User: The target is a threonine kinase from Paracoccaceae.

Target sequence: MPASPPVPRPVPRSRPGPACRSARVAGHFGEFLQGRLGPDGPVALVTVPCPALEVRAVWRPGQMAGLWQGGRPVLAQGQVARLARLFGIAPGRLRLFVGMPPGGGAGASTAALLAAIRCLAPIALSPDTEAALCLALEGATDPLMQPVPEALLWAPRAARVLGRLAPGPGFEIVGGFAGPGRRTDPADTAFPDISDLVAAWRVTTDRAGRAQLATESARRCHALRGGPDPAPIWALGRDLGALGLVAAHTGPALGLLFAPGDAPRQTETALRAAGLGRVLRFRTGGGR

Starting minibinder: DDKDDDEDRFKRFKDDRFDDDFKRLKDFLKYFRKRVRKYDDDDDDDDNDDGDDDERSDARIIKILFKELKRRLRKLLRRRDKHDDDRDEDDDDR

Co-folded model of the target and the binder:
């Protein structure tokens, strides 16, 4: 039912009992690149999709609005009711199962909001409309609604594709989280210039070259913005044969980039010993 | 490697699902038409905004949704017209 009173009718058009709806949205694990495109340009990024981290949402219609999300909250308590009102549907309860640390640079907020939108929207929405909704609700959004997000130069504060990038070879990534998450101010524009890295990324299609560009983006970000220092993890990665490093430019995620199959078995144990929590191994590039 | 992945995203149409999608879109368009008119009547009320940022954001979201619903309805109507078209004679590019 919409937030406004429904038009009176002798027989309701649709009675309660629509099937429960669910959605799964994969997160990301930091970015290959993130920064400004020139001194006055927009913040832009190339994301690292992470199918091993996801948010699952389950919607059950009912008389009372509710949101269960366990642990640390990811969505504000009133957002489910707000979304139901915006979509003109009856209230209900949403359960979120958040598979990544909030504020960690793994996309928990965007993935949760997108999962909620997909559960509640009465029809499937285009990726561009989903992005516009996420932007309007949160002020910035990751490109998790896009079909191949690692092939996009994305402006998270405009929810816009700035350009399409040649597909690259995939990576095997082993990474974790260097401490608790941090809140990020969407109005903060203190990012390093990466226009040269983006230009290089467009013409670099080999795995090692792209890994070097990602490592430099992470280094610049830490030098300007602080946060967990990637240098000790990168040094460990070189000893393990990593090609490079990715970081959450706004959170504690750090990961080592390998060619598929090249990450040694001891990599997870080594990263845990170096202080990373919730260590995981995953692949990018859709199986290449 | 350039399979037509975008084709699969847009090919969710079946005969029985077309009628359901069409009805859902029409119902939502009726619902949102009233809400868009309400916000259009108010959006020029000066800077006398007593400050519900959520209401202004909601108005923007309603307009975004209304545009998407109109676009999808037009797309479905073009598919129905193409499917039900009993004219197959001349090209329409005369």
């Amino acid at each position: 039912m919409p937030a406004s009173p429904p038009v009176p009718r002798p027989v309701p058009r649709s009675r309660p009992g629509p099937a429960c709806r669910s959605a799964r949205v994969a997160g990301h694990f930091g970015e290959f690149l993130q920064g400004r495109l020139g001194p006055d340009g927009p913040v832009a990024l190339v994301t690292v999709p992470c199918p091993a981290l996801e948010v699952r949402a389950v919607w059950r219609p009912g008389q009372m609005a509710g949101l269960w999300q366990g642990g640390r909250p990811v969505l504000a308590q009133g957002q489910v009711a707000r979304l139901a009102r915006l979509f003109g549907i009856a209230p209900g309860r949403l359960r979120l199962f958040v598979g990544m640390p909030p504020g960690g640079g793994a996309g928990a907020s965007t993935a949760a909001l997108l999962a909620a939108i997909r559960c509640l929207a009465p029809i499937a929405l285009s990726p561009d409309t989903e992005a516009a909704l996420c932007l309007a609700l949160e002020g910035a959004t990751d490109p998790l609604m896009q079909p191949v997000p690692e092939a996009l130069l994305w402006a998270p504060r405009a929810a816009r594709v700035l350009g399409r990038l040649a597909p690259g070879p995939g990576f095997e990534i082993v990474g974790g989280f260097a401490g608790p998450g941090r809140r990020t101010d969407p109005a903060d524009t203190a990012f390093p210039d990466i226009s040269d890295l983006v230009a290089a990324w467009r013409v670099t299609t080999d795995r090692a070259g792209r890994a070097q560009l990602a490592t430099e983006s992470a280094r610049r970000c830490h030098a300007l913005r602080g946060g967990p220092d990637p240098a000790p993890i990168w040094a460990l990665g070189r000893d393990l044969g990593a090609l490079g490093l990715v970081a959450a430019h706004t959170g504690p995620a750090l990961g080592l980039l390998f060619a598929p199959g090249d990450a040694p078995r001891q990599t997870e144990t080594a990263l845990r010993a170096a202080g990373l929590g919730r260590v995981l191994r995953f692949r990018t590039g859709g199986g290449r | 490697d350039d399979k037509d992945d975008d084709e699969d995203r847009f090919k969710r149409f079946k005969d029985d699902r077309f009628d359901d999608d069409f009805k859902r879109l029409k119902d939502f368009l009726k619902y949102f038409r009233k809400r868009v008119r309400k916000y259009d009547d108010d959006d020029d009320d000066d800077d006398n905004d007593d400050g519900d940022d959520d209401e202004r954001s909601d108005a923007r979201i309603i307009k975004i949704l209304f545009k998407e619903l109109k676009r999808r309805l037009r797309k479905l109507l073009r598919r129905r017209d193409k499917h039900d078209d009993d004219r197959d004679e001349d090209d329409d590019d005369r």

Expert: All structures and outcomes here are computed predictions, and none has been tested by experiment.

User: What happens in the first trial, which changes the binder's leucine 65 to isoleucine?

Expert: Predicted binding is essentially unchanged, so the starting design remains the running best. Leu65, in the binder's third helix, rests against the target's Phe87, Leu125 and Leu133. Isoleucine is just as hydrophobic but branches nearer the backbone, and it keeps Phe87 and Leu133 while losing Leu125. That small loss appears tolerable.

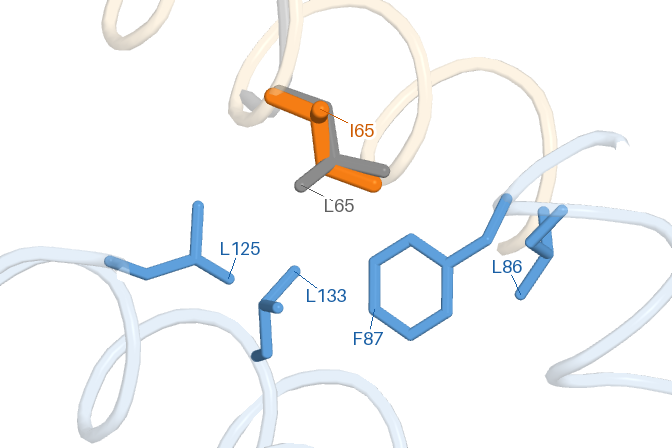
Leucine 65 to isoleucine, with the old side chain in gray, the new one in orange, and the target's Leu86, Phe87, Leu125 and Leu133 in blue. Throughout, dashed lines are the polar contacts of just the one model drawn; the text follows the consensus of the predictions, so the two can differ.

User: What about serine 57 to leucine, in the same helix?

Expert: Predicted binding is improved, and this becomes the running best. Ser57 hydrogen bonds to the target's Arg82 and to the backbone of Ala136, whereas leucine packs against both residues. Arginine has a hydrocarbon stem beneath its charged tip, so covering that stem and the alanine may be worth more than hydrogen bonds that water could also supply.

The pose shifts too. The binder's Phe28 gains contact with the target's Phe87 and its Arg60 with Ala136, while its Tyr31 loses a hydrogen bond to the backbone of Arg85.

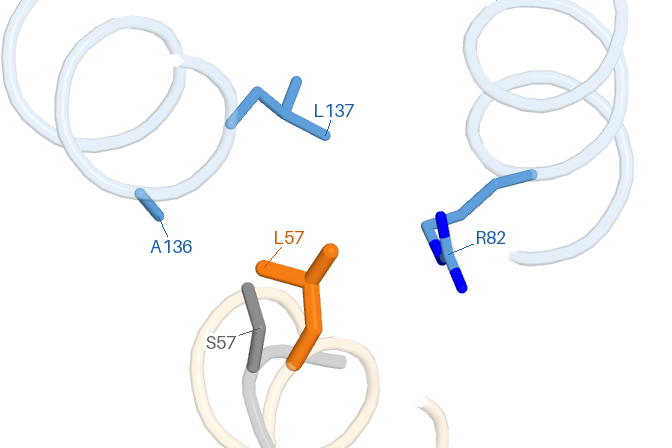
Serine 57 to leucine, with the target's Arg82, Ala136 and Leu137.

User: With Leu57 in place, how does changing aspartate 5 to asparagine and lysine 34 to arginine turn out?

Expert: Predicted affinity is about the same, and neither change is kept. Position 5 lies in a loop and position 34 in the second helix, and neither makes steady contact with the target before or after. The binder's Phe28 loses its contact with the target's Phe87, at no evident cost.

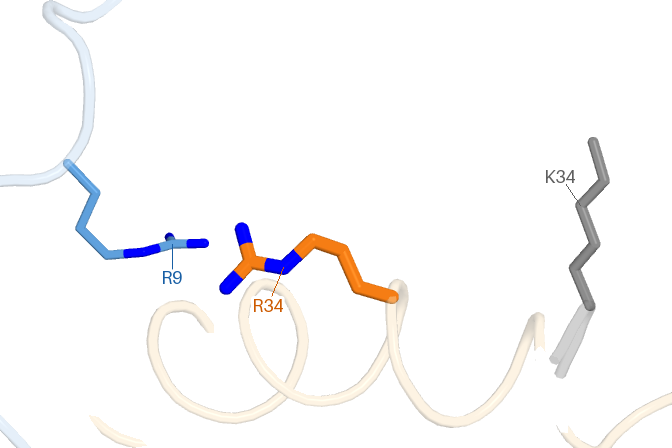
Lysine 34 to arginine near the target's Arg9, with the old binder laid onto the new pose.

User: And glutamate 7 to arginine together with aspartate 21 to methionine?

Expert: The pair performs on a par with the running best in silico and is not carried forward. Position 7, in the first helix, has no steady target contact with either residue. In the second helix, Met21 reaches the target's Ile123, where Asp21 had no steady partner. However, the pose shifts and the binder's Phe28 again loses the target's Phe87. A new hydrophobic contact need not bring a net gain.

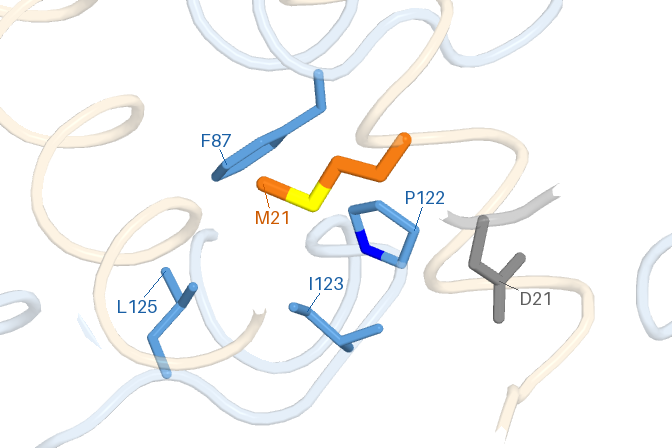
Aspartate 21 to methionine, with the target's Phe87, Pro122, Ile123 and Leu125 and the old binder laid onto the new pose.

User: What comes of phenylalanine 28 to threonine plus phenylalanine 32 to tyrosine?

Expert: Together they are predicted to strengthen binding greatly, and both join Leu57 in the running best. They sit a turn apart in the second helix. Phe28 lay against the target's Phe87 and Pro122, while the smaller Thr28 rests on Gly88. Phe32 touched Leu86 and Phe87, while Tyr32 keeps Leu86 and adds Val11 and Arg85.

In the shifted pose, the binder's Leu25 takes over the contacts with Phe87 and Pro122. Its Arg35 no longer sits close to the like charge of the target's Arg85, though its Leu69 slips away from Ile123. Less bulk at 28 may let the helix settle better, and tyrosine's polar tip may suit the neighborhood of an arginine, but this trial cannot divide the credit.

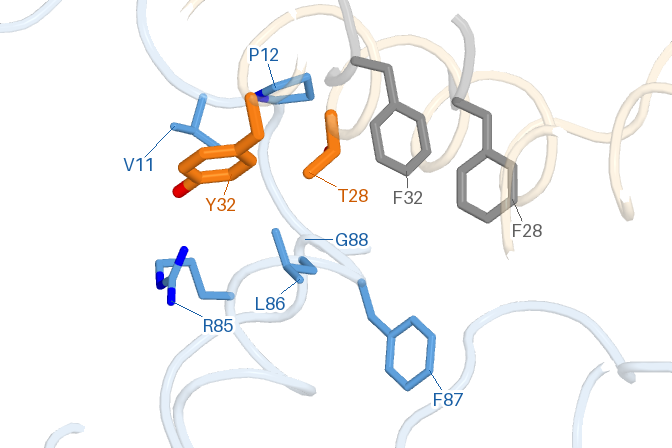
Phenylalanine 28 to threonine and phenylalanine 32 to tyrosine, with the target's Val11, Pro12 and Arg85 through Gly88 and the old binder laid onto the new pose.

User: Starting from that design, what do arginine 24 to alanine and histidine 83 to tyrosine do?

Expert: They leave predicted binding about where it was, and the running best stands. In the second helix, Arg24 only grazes the target's Arg13, and Ala24 only grazes Arg15. Removing a positive charge near arginines could ease repulsion, but so faint a contact probably leaves little to gain. Position 83, in the third helix, has no steady contact either way.

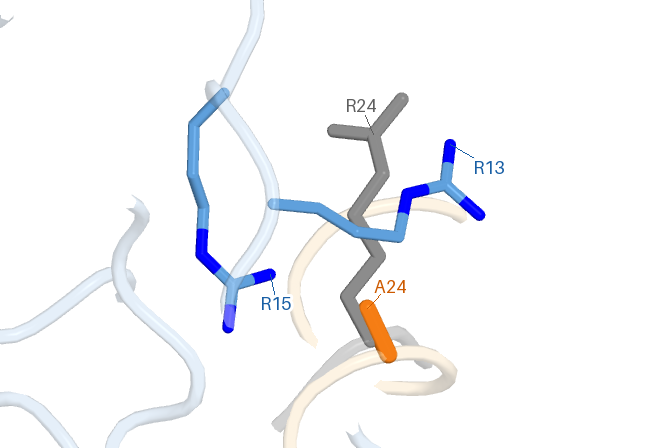
Arginine 24 to alanine, with the target's Arg13 and Arg15.

User: How does glutamate 7 to arginine fare on its own?

Expert: Predicted binding is unchanged, so Glu7 stays. The charge is reversed, but neither side chain engages the target from this spot in the first helix.

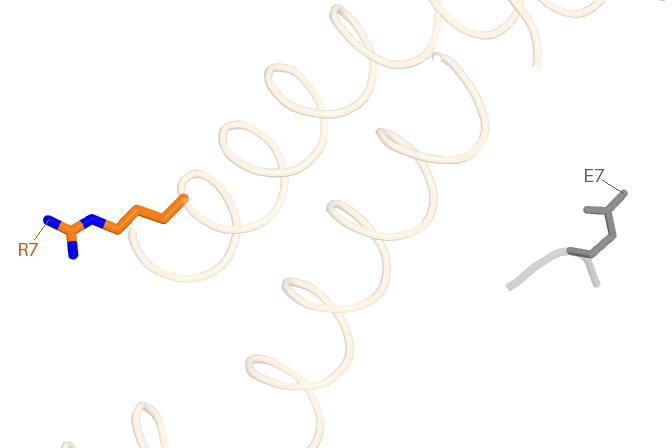
Glutamate 7 to arginine, with the old binder laid onto the new pose and no target residue close enough to draw.

User: And histidine 83 to tyrosine alone?

Expert: It is expected neither to help nor to hurt, and it is not kept. Tyrosine offers a larger ring, but like histidine it finds no lasting partner on the target.

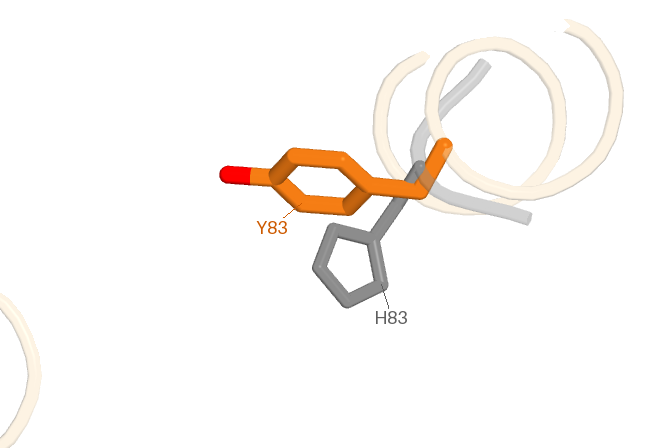
Histidine 83 to tyrosine, with the old binder laid onto the new pose and no target residue in range.

User: What about lysine 11 to tyrosine with arginine 17 to histidine?

Expert: Predicted affinity holds level, and neither is adopted. Position 11 is in the first helix and position 17 in the following loop. The pair trades positive charges for rings, but both sites stay out of steady contact with the target.

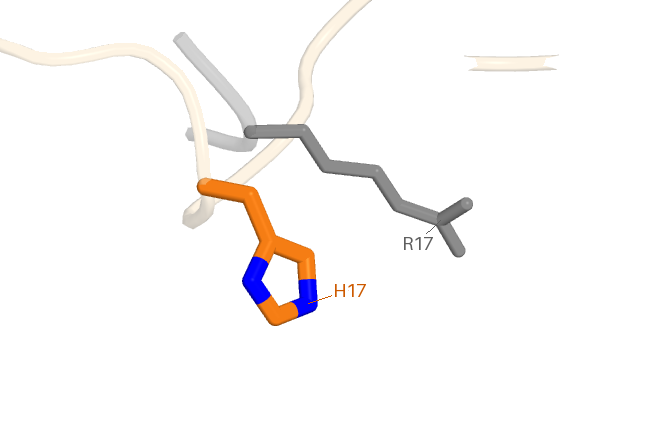
Arginine 17 to histidine, with no target residue near enough to show.

User: How about leucine 25 to phenylalanine with leucine 69 to glutamate?

Expert: This pair is predicted to weaken binding, so both leucines stay. In the second helix, Phe25 touches the same target residues as Leu25: Phe87, Pro122 and Ile123. In the third, Leu69 brushes Ile123, while Glu69 has no steady contact.

The pose moves, giving the binder's Asp20 a salt bridge with the target's Arg15, and its Tyr31 packing and a backbone hydrogen bond with Ser4. Meanwhile its Tyr32 loses Arg85 and its Leu65 loses Leu125. The larger ring may displace the helix, or the new charge may sit poorly beside a hydrophobic patch. Either change, or both, could be responsible.

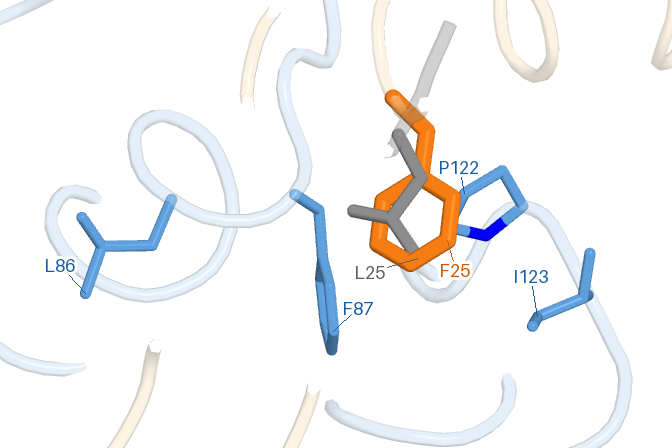
Leucine 25 to phenylalanine, with the target's Leu86, Phe87, Pro122 and Ile123.

User: What does arginine 17 to histidine do by itself?

Expert: It makes no real difference to predicted binding, and Arg17 remains. As in the paired trial, this loop position has no steady hold on the target.

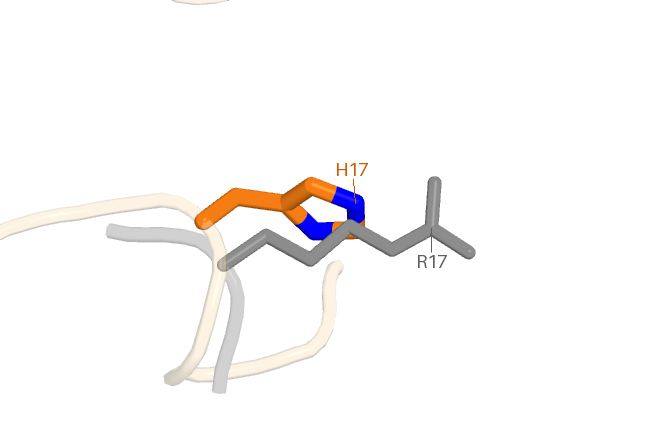
Arginine 17 to histidine, with the old binder laid onto the new pose and no target residue close enough to draw.

User: What happens with threonine 28 to tryptophan?

Expert: Predicted affinity is much lower, so Thr28 stays. Tryptophan leaves the target's Gly88 and lies against Phe87 and Pro122, as the original phenylalanine did. The pose shifts, and the binder's Leu25 loses Phe87, Pro122 and Ile123. A new hydrogen bond from its Tyr32 to the backbone of the target's Leu86 does not make up for that. The likely lesson is that a bulky ring at 28 competes with Leu25 for the same surface, while a small residue leaves it room.

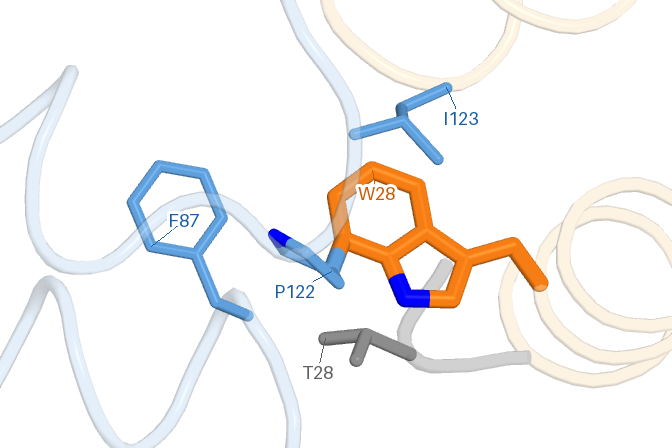
Threonine 28 to tryptophan, with the target's Phe87, Pro122 and Ile123.

User: And tyrosine 32 to leucine?

Expert: It underperforms the running best by a wide margin in silico and is dropped. Tyr32 spans the target's Val11, Arg85 and Leu86, but the shorter leucine only skims Leu86. As the pose shifts, the binder's Leu25 loses Phe87 and Pro122, and its Thr28 loses Gly88. Its Tyr31 moves onto Gly88 and hydrogen bonds to the backbone of Arg85, and its Arg35 again comes close to that positively charged residue.

Tyrosine's reach seems to help seat the whole helix. Thr28 is evidently not enough with leucine at 32, though that does not show what it would do alongside the original phenylalanine.

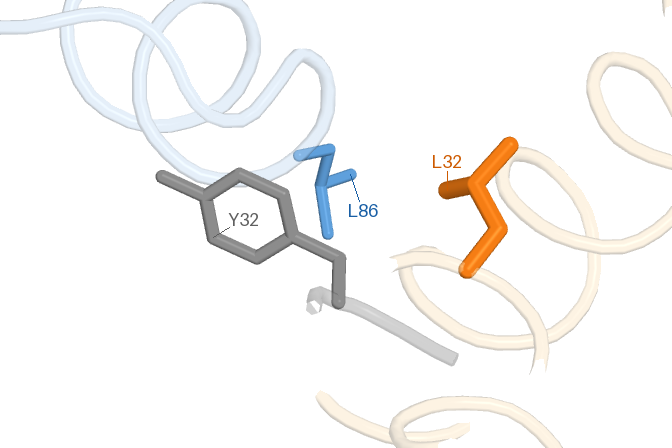
Tyrosine 32 to leucine, with the target's Leu86.

User: What about isoleucine 61 to lysine?

Expert: Predicted binding is sharply reduced, and the change is rejected. From the third helix, Ile61 nestles among the target's Arg82, Leu86, Leu133 and Leu137. The lysine variant has no reliably predicted placement, so its contacts cannot be described. Burying a positive charge among leucines and beside an arginine is a plausible cause.

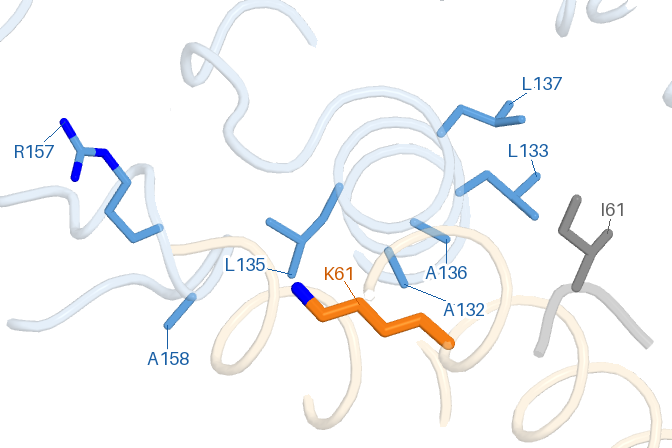
Isoleucine 61 to lysine, with the variant laid onto the earlier design's pose and the target's Ala132, Leu133, Leu135, Ala136, Leu137, Arg157 and Ala158.

User: And its neighbor, isoleucine 62 to phenylalanine?

Expert: That is expected to hurt binding considerably, so Ile62 stays. Both side chains touch the target's Leu86, so the local contact does not explain the result. The pose shifts, however, and the second helix suffers: the binder's Leu25 loses Phe87, its Thr28 loses Gly88 and its Tyr32 loses Arg85. The ring may be too bulky for both helices to sit properly on the target.

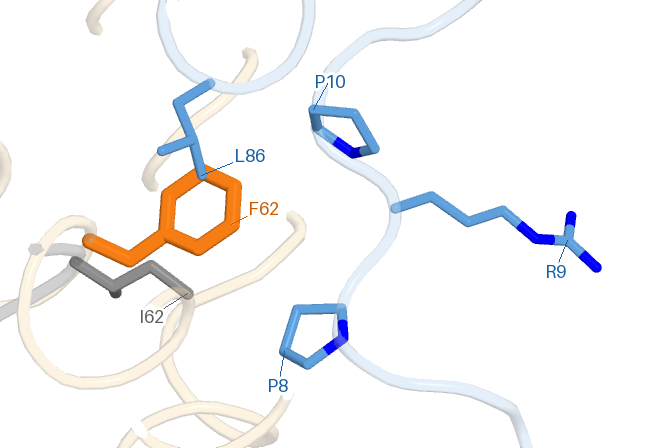
Isoleucine 62 to phenylalanine, with the target's Pro8, Arg9, Pro10 and Leu86.

User: Which design is best overall?

Expert: It is the one combining serine 57 to leucine, phenylalanine 28 to threonine and phenylalanine 32 to tyrosine. Its predicted binding is far better than the starting design's, and its interface is modelled with confidence.

Final sequence: DDKDDDEDRFKRFKDDRFDDDFKRLKDTLKYYRKRVRKYDDDDDDDDNDDGDDDERLDARIIKILFKELKRRLRKLLRRRDKHDDDRDEDDDDR

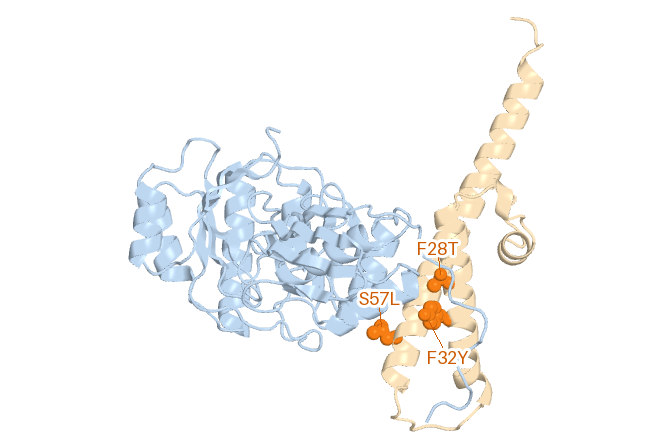
The whole final complex, with the target in pale blue, the binder in pale orange and the side chains that differ from the start as orange spheres.

User: What does this target want from a binder?

Expert: The predictions favor two helices covering the target's hydrophobic surface around Leu86, Phe87 and Leu133. On the binder's third helix, that means aliphatic side chains: Leu57 against Arg82 and Ala136, Ile61 among the target's leucines, Ile62 on Leu86, Ile64 on Ala132 and Leu133, and leucine or isoleucine at 65.

Polar contacts flank this core. The binder's Asp54 forms a salt bridge with Arg82, and its Asp58 with Arg82 and Arg85. Its Glu68 hydrogen bonds to Ser126 and Thr129, and its Arg72 to the backbone of Ala124. No trial changes these, so their importance is inferred from the structure alone.

On the second helix, the favored combination is Leu25 on the target's Phe87, Pro122 and Ile123, a small residue such as Thr28 over Gly88, and Tyr32 reaching Val11, Arg85 and Leu86.

The predictions argue against a positive charge at 61, bulky rings at 28 or 62, a shorter aliphatic residue at 32, and Phe25 combined with Glu69. Changes at positions away from the interface offer little predicted gain.